Interviewer: The target is a CHC2 zinc finger from Nitrosomonadaceae: MNATMRLLQDIKAYLSPRDFYRIELPTMASPRGDDWVNGGLCPFHADRHPGSYYVNLKTGAFCCFSCDANGGDIVSFLQLRDGLSFREALRKLADEWGV

The starting binder is a nanobody, numbered sequentially along its chain: QVQLQESGGGLVQAGGSLRLSCAASGITIRSFMLAWYRQTPGKQRERIAIIAFDGNAKYVDSVKGRFTISRDDAKNTMYLQMNSLIPEDTAVYYCNLRRYDYRGAEEFWGRGTQVTVSS

Computed backbone of the complex, before any changes:
Amino acid sequence: MNATMRLLQDIKAYLSPRDFYRIELPTMASPRGDDWVNGGLCPFHADRHPGSYYVNLKTGAFCCFSCDANGGDIVSFLQLRDGLSFREALRKLADEWGV
Amino acid sequence: QVQLQESGGGLVQAGGSLRLSCAASGITIRSFMLAWYRQTPGKQRERIAIIAFDGNAKYVDSVKGRFTISRDDAKNTMYLQMNSLIPEDTAVYYCNLRRYDYRGAEEFWGRGTQVTVSS
Repeated sequence: MNATMRLLQDIKAYLSPRDFYRIELPTMASPRGDDWVNGGLCPFHADRHPGSYYVNLKTGAFCCFSCDANGGDIVSFLQLRDGLSFREALRKLADEWGV
Repeated sequence: QVQLQESGGGLVQAGGSLRLSCAASGITIRSFMLAWYRQTPGKQRERIAIIAFDGNAKYVDSVKGRFTISRDDAKNTMYLQMNSLIPEDTAVYYCNLRRYDYRGAEEFWGRGTQVTVSS
């Protein structure tokens, strides 16, 4: 049993992408669903107008069709936004969100 | 088995209109970003319109104001309304579905439909 895989499973079990993105995307409007929603201003380019950045509040996936930033979960989001390795992103999630 | 079937292409006079359809089977389009691409011989395929999950759409400048992308998730179909057509719009048009999950990007393409605009 791999400690890194156990931590990943714990993060996915205890930290919802909705809660994560509500905090980490301050320009995201209050969403009315649990699937793909507009994520506000894209954090991956100098975005002046919301409309091209989307997040999935169930899975944590994200994409921007202006700058093509994308990923499949909140771990990928932290890796891309903060320039972190997979293990560093897991550590940050565990530390900051109490997992 | 995922299949995307474009229809609505053909020959049209300059100034005319066409409506392209892309019907999906074997997959539900609701979870995808949807796009139309076009390709002329000898050139790379270009994305001309894209529509997000909430209906927000963007266009390249050459078609903006003339083309409208739309999606009907209930009918599992997307459309491209093409107005004020000019000969430069002559191309093969492809529908494209793209989504992202923990395994990476998942993408599907249609087989294409020819649009020919005569002067």

Where do they meet?

Designer: Mainly on the target's strand residues Trp36, Tyr54, Cys63 and Asn70, and loop residues Gly51 and Phe65. The nanobody uses CDR2, with help from CDR1, CDR3 and framework Arg47. All structures and binding effects here are computational predictions, not measurements.

Interviewer: Each design mutates the parent, the best so far. What does the binder's Lys58→Asp do to complex formation?

Designer: It is predicted to favour it, giving a new parent. Both side chains at this CDR2 position touch the target's Phe65, so the contacts don't explain the gain.

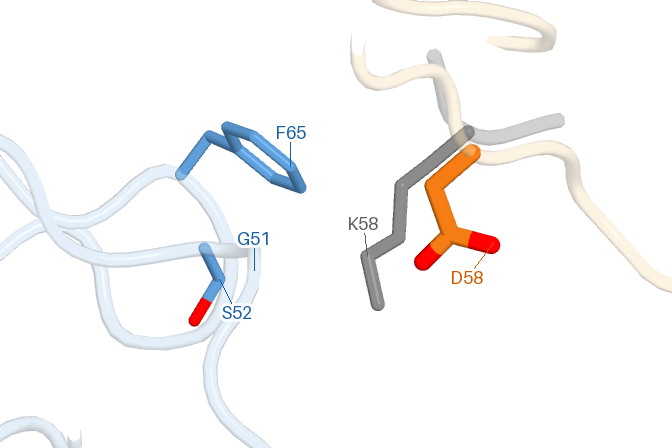
Lys58→Asp near the target's Gly51, Ser52 and Phe65, with the old side chain gray, the new orange and target residues blue. The close-ups each come from a single predicted structure, whose polar contacts are dashed; the text counts only contacts that most of the models share.

Interviewer: Does the Met33→Leu variant hold on as well as before?

Designer: Even better, by prediction, so it carries forward. Both residues lie in CDR1 against the target's Cys63 and Phe65. Leucine is similarly hydrophobic but less flexible, and may cost less to hold in place.

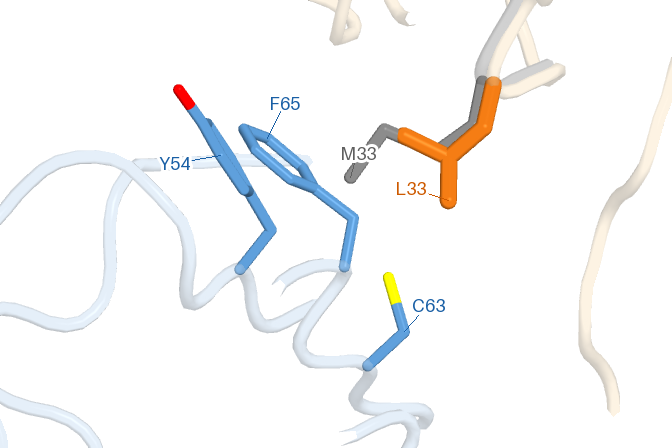
Met33→Leu beside the target's Tyr54, Cys63 and Phe65.

Interviewer: How do Ser31→Asp, Phe53→Trp and Ala57→Thr look together?

Designer: Promising: predicted binding improves, and all three join the parent. In CDR2, Trp53 covers the target's Trp36, Tyr54 and Cys63 as phenylalanine does, with a broader ring. Position 31 still only grazes Trp36, and 57 makes no lasting contact. The binder's Tyr100 gains Trp36, while Leu33 loses Cys63. No single mutation can take the credit.

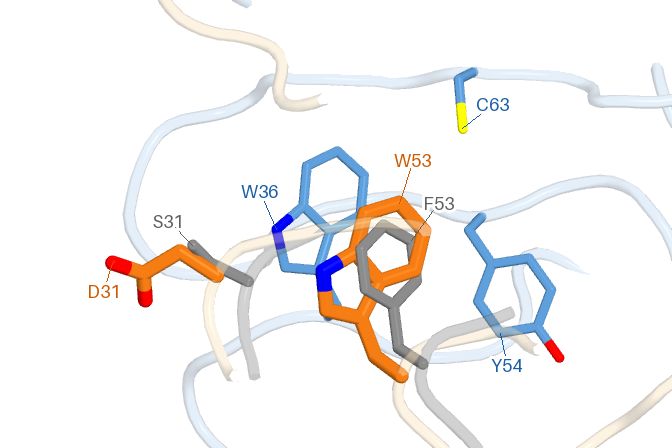
Phe53→Trp and Ser31→Asp with the target's Trp36, Tyr54 and Cys63.

Interviewer: Does Tyr100→Trp strengthen or weaken binding?

Designer: It is predicted to weaken it, so tyrosine stays. This CDR3 position rests on the target's Trp36, Cys63 and Asn70. Tryptophan keeps those contacts and adds a hydrogen bond to Asn70, leaving the decline unexplained.

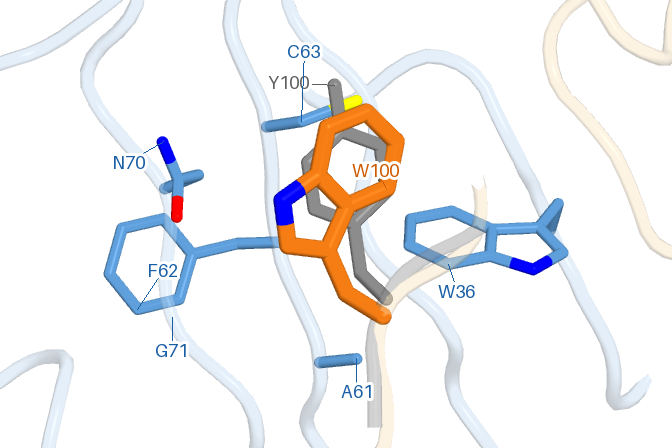
Tyr100→Trp among the target's Trp36, Cys63 and Asn70.

Interviewer: How does Ile50→Gln affect recognition?

Designer: Predicted recognition suffers greatly, and the parent stands. Both CDR2 side chains meet the target's Phe65, but a polar amide probably suits that ring poorly. The binder's Arg47 also loses its hydrogen bond to the Phe65 backbone, though Trp53 now reaches that residue.

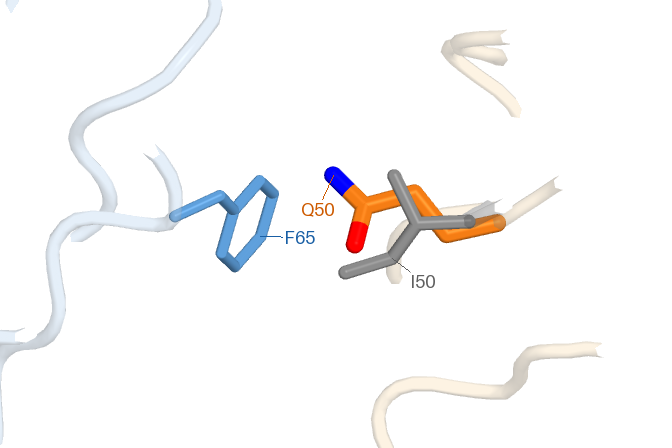
Ile50→Gln against the target's Phe65.

Interviewer: What does Trp53→Gln do to complex formation?

Designer: It is predicted to disfavour it strongly, so it is dropped. The pose shifts: instead of covering the target's Trp36, Tyr54 and Cys63, glutamine touches Asp35 and forms a backbone hydrogen bond with Trp36. The binder's Asp54 and Asn56 lose their hydrogen bonds, and its Asp31 nears the like-charged Asp35. New Trp36 contacts from Asp31 and Leu33 apparently cannot compensate.

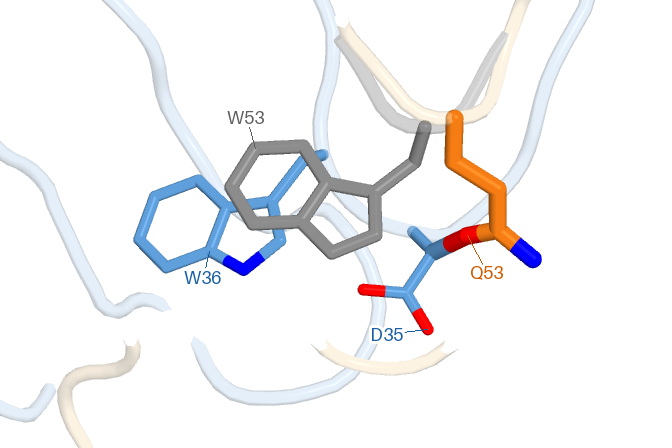
Trp53→Gln near the target's Asp35 and Trp36, with the old binder laid onto the new pose.

Interviewer: With Asp58→Arg, Tyr100→Arg and Tyr102→Gly, does it hold on as well?

Designer: No, far less well in the prediction, with no reliable placement, so the parent remains. There, Asp58 only brushes the target's Phe65, and CDR3's Tyr102 its Gly72. Swapping the well-packed Tyr100 for a charged chain is a plausible cause, but isn't isolated.

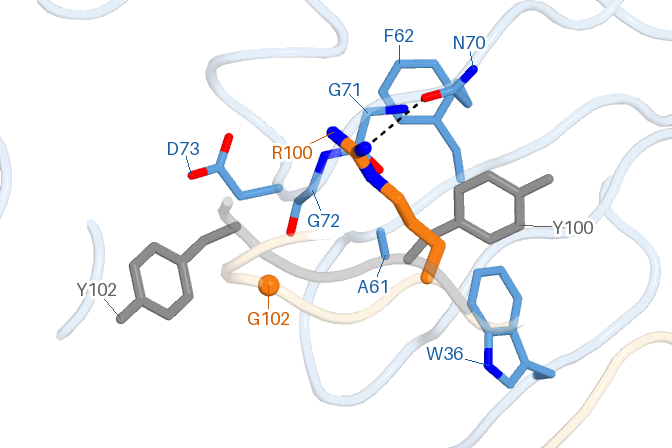
Tyr100→Arg and Tyr102→Gly near the target's Trp36, Asn70 and Gly72.

Interviewer: How does Asp54→Phe look?

Designer: Very poor: predicted binding deteriorates sharply, and aspartate stays. The binder's Asp54, in CDR2, packs against the target's Tyr54 and hydrogen-bonds to it. Phenylalanine cannot make that bond and needs more room, which may be why no convincing complex emerges.

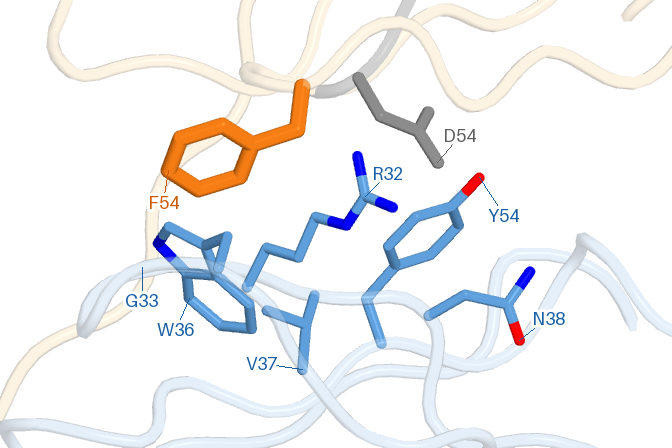
Asp54→Phe near the target's Trp36, Asn38 and Tyr54.

Interviewer: Do Leu33→Asp, Trp53→Phe and Asn56→Arg strengthen or weaken binding?

Designer: They are predicted to weaken it greatly, leaving the pose uncertain, and none is kept. Aspartate puts charge where leucine meets the target's Phe65, and arginine replaces a CDR2 hydrogen bond to the Gly51 backbone. Phe53 is compatible with earlier parents, so I suspect the other two, without proof.

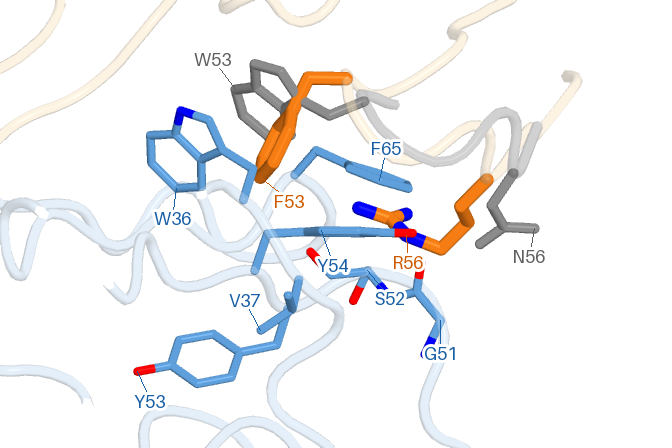
Trp53→Phe and Asn56→Arg laid onto the parent's pose, near the target's Trp36, Gly51 and Tyr54.

Interviewer: What is the effect of Tyr100→Leu on recognition?

Designer: It suffers badly in the prediction, so the parent is unchanged. Leucine still reaches the target's Trp36, Cys63 and Asn70, but the binder's Trp53 loses Cys63. Tyrosine's particular shape may help seat that neighbour.

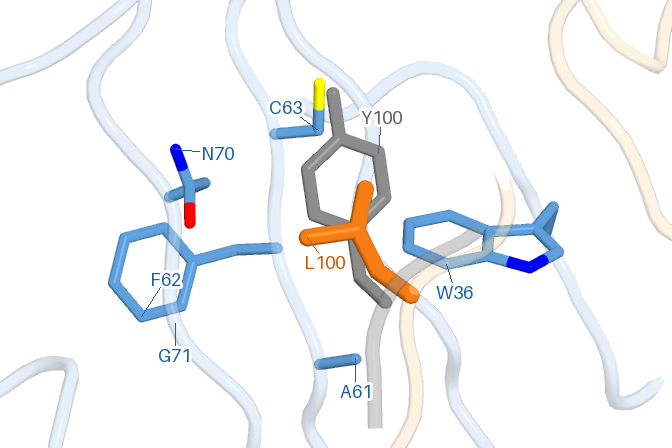
Tyr100→Leu among the target's Trp36, Cys63 and Asn70.

Interviewer: And Trp53→Val, for complex formation?

Designer: It is predicted to be strongly disfavoured, with no trustworthy pose, so tryptophan stays. Valine is hydrophobic, but probably too short to span the target's Trp36, Tyr54 and Cys63.

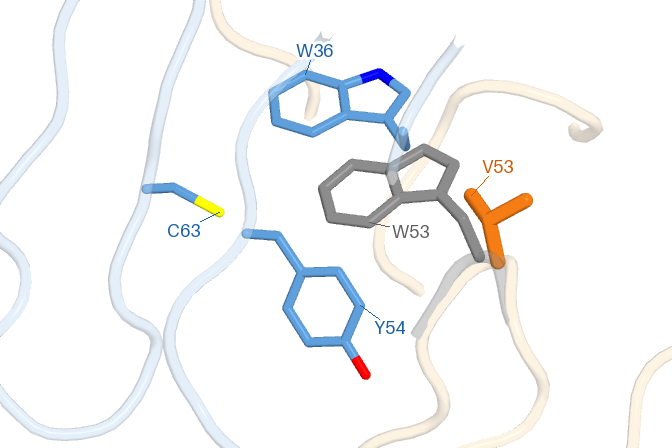
Trp53→Val laid onto the parent's pose, beside the target's Trp36, Tyr54 and Cys63.

Interviewer: Does a design with Ile50→Met, Trp53→Ile and Tyr102→Gly hold on as well?

Designer: No, its predicted hold is far weaker, and it is set aside without a settled pose. It alters the contact with the target's Phe65, removes the ring covering Trp36 and Tyr54, and strips the side chain grazing Gly72. Given the valine result, Ile53 could suffice, but the effects can't be separated.

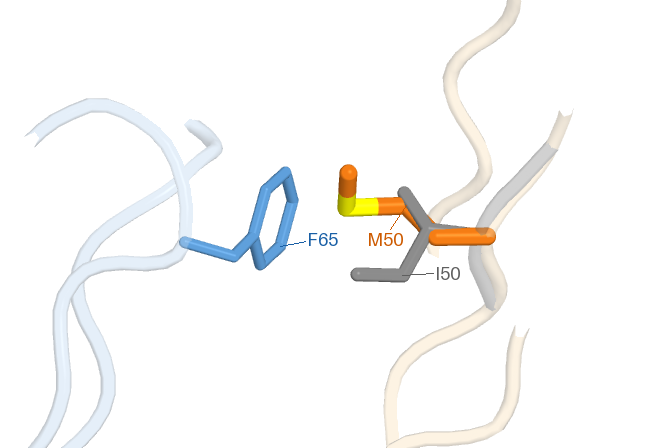
Ile50→Met laid onto the parent's pose, beside the target's Phe65.

Interviewer: How does Tyr100→Met look?

Designer: Poor: predicted binding declines, though less than with leucine, and tyrosine remains. Methionine keeps the target's Trp36, Cys63 and Asn70, while the binder's Trp53 again loses Cys63. With tryptophan also behind, exact fit seems to matter more than hydrophobicity or size.

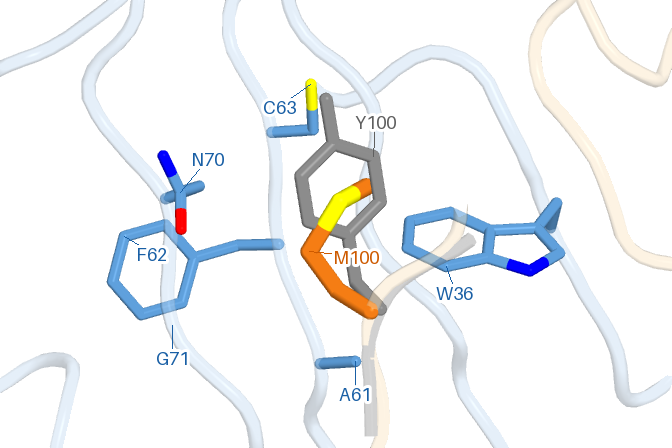
Tyr100→Met among the target's Trp36, Cys63 and Asn70.

Interviewer: Do Asp31→Phe, Trp53→Tyr and Asp101→Tyr strengthen or weaken binding?

Designer: They are predicted to weaken it severely and aren't kept. In the parent, Asp31 just skims the target's Trp36, and CDR3's Asp101 its Gly72. Rings might crowd those edges, or tyrosine might fit Trp53's place badly. With no dependable pose, the cause stays open.

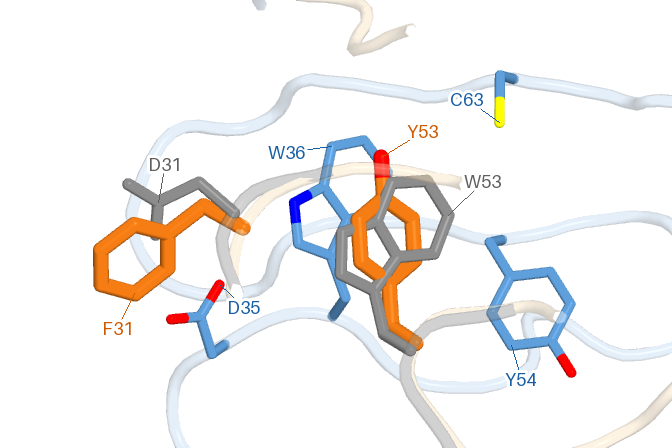
Trp53→Tyr and Asp31→Phe laid onto the parent's pose, near the target's Asp35, Trp36, Tyr54 and Cys63.

Interviewer: How does Leu33→Ser affect recognition?

Designer: Predicted recognition falls steeply, with no credible complex, so leucine stays. Small, polar serine probably cannot replace leucine's hydrophobic contact with the target's Phe65.

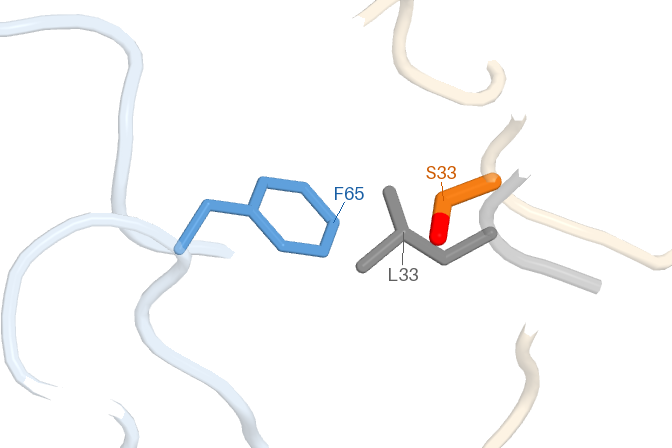
Leu33→Ser beside the target's Phe65.

Interviewer: What does Leu33→Phe do to complex formation?

Designer: It is predicted to disfavour it strongly, and the parent stands. The ring keeps the target's Phe65 and adds Tyr54 and Cys63, but the binder's Trp53 loses Cys63. Phenylalanine may be crowding it, which suggests position 33 suits a medium-sized hydrophobic residue.

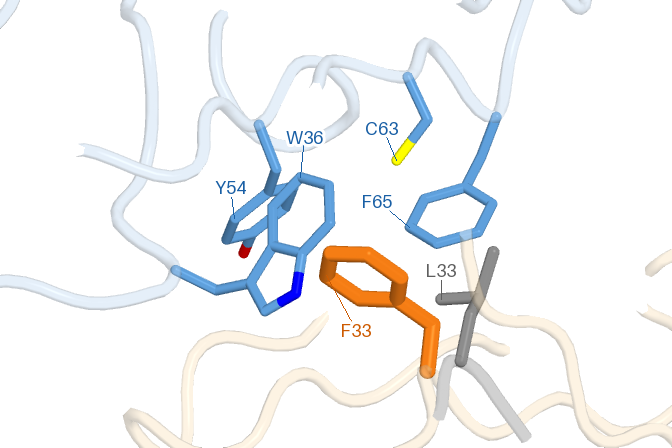
Leu33→Phe among the target's Trp36, Tyr54, Cys63 and Phe65.

Interviewer: Which design is best overall?

Designer: The one carrying Ser31→Asp, Met33→Leu, Phe53→Trp, Ala57→Thr and Lys58→Asp. It has a confidently modelled interface and is predicted to bind far better than the start: QVQLQESGGGLVQAGGSLRLSCAASGITIRDFLLAWYRQTPGKQRERIAIIAWDGNTDYVDSVKGRFTISRDDAKNTMYLQMNSLIPEDTAVYYCNLRRYDYRGAEEFWGRGTQVTVSS

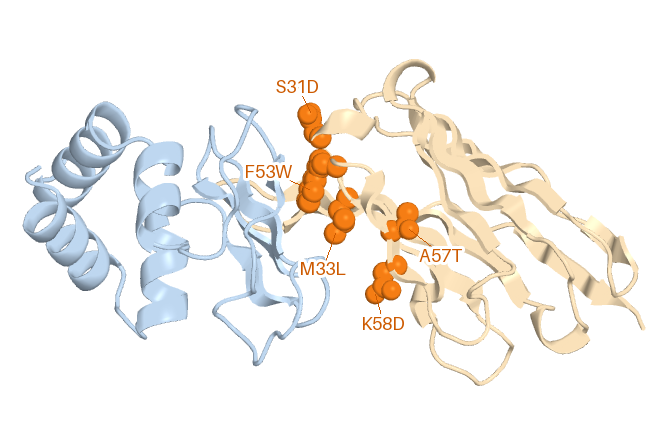
The whole final complex, target pale blue and binder pale orange, with side chains that differ from the start as orange spheres.

Interviewer: So what does this target want from a binder?

Designer: The predictions favour a large aromatic residue at binder position 53, tryptophan in the best design, across the target's Trp36, Tyr54 and Cys63. Beside it they favour Tyr100, against Trp36, Cys63 and Asn70. The target's Phe65 suits the aliphatic Leu33 and Ile50, with aspartate preferred to lysine at nearby position 58.

The best design also keeps the small Ala52 against the target's Tyr54, and hydrogen bonds from Asp54 to that tyrosine, Asn56 to the Gly51 backbone and Arg47 to the Phe65 backbone.

The predictions argue against polar residues at 33 or 50, phenylalanine at 33 or 54, smaller non-aromatic residues at 53, and replacing Tyr100. An added contact is no guarantee of better predicted binding, especially when a neighbour loses one.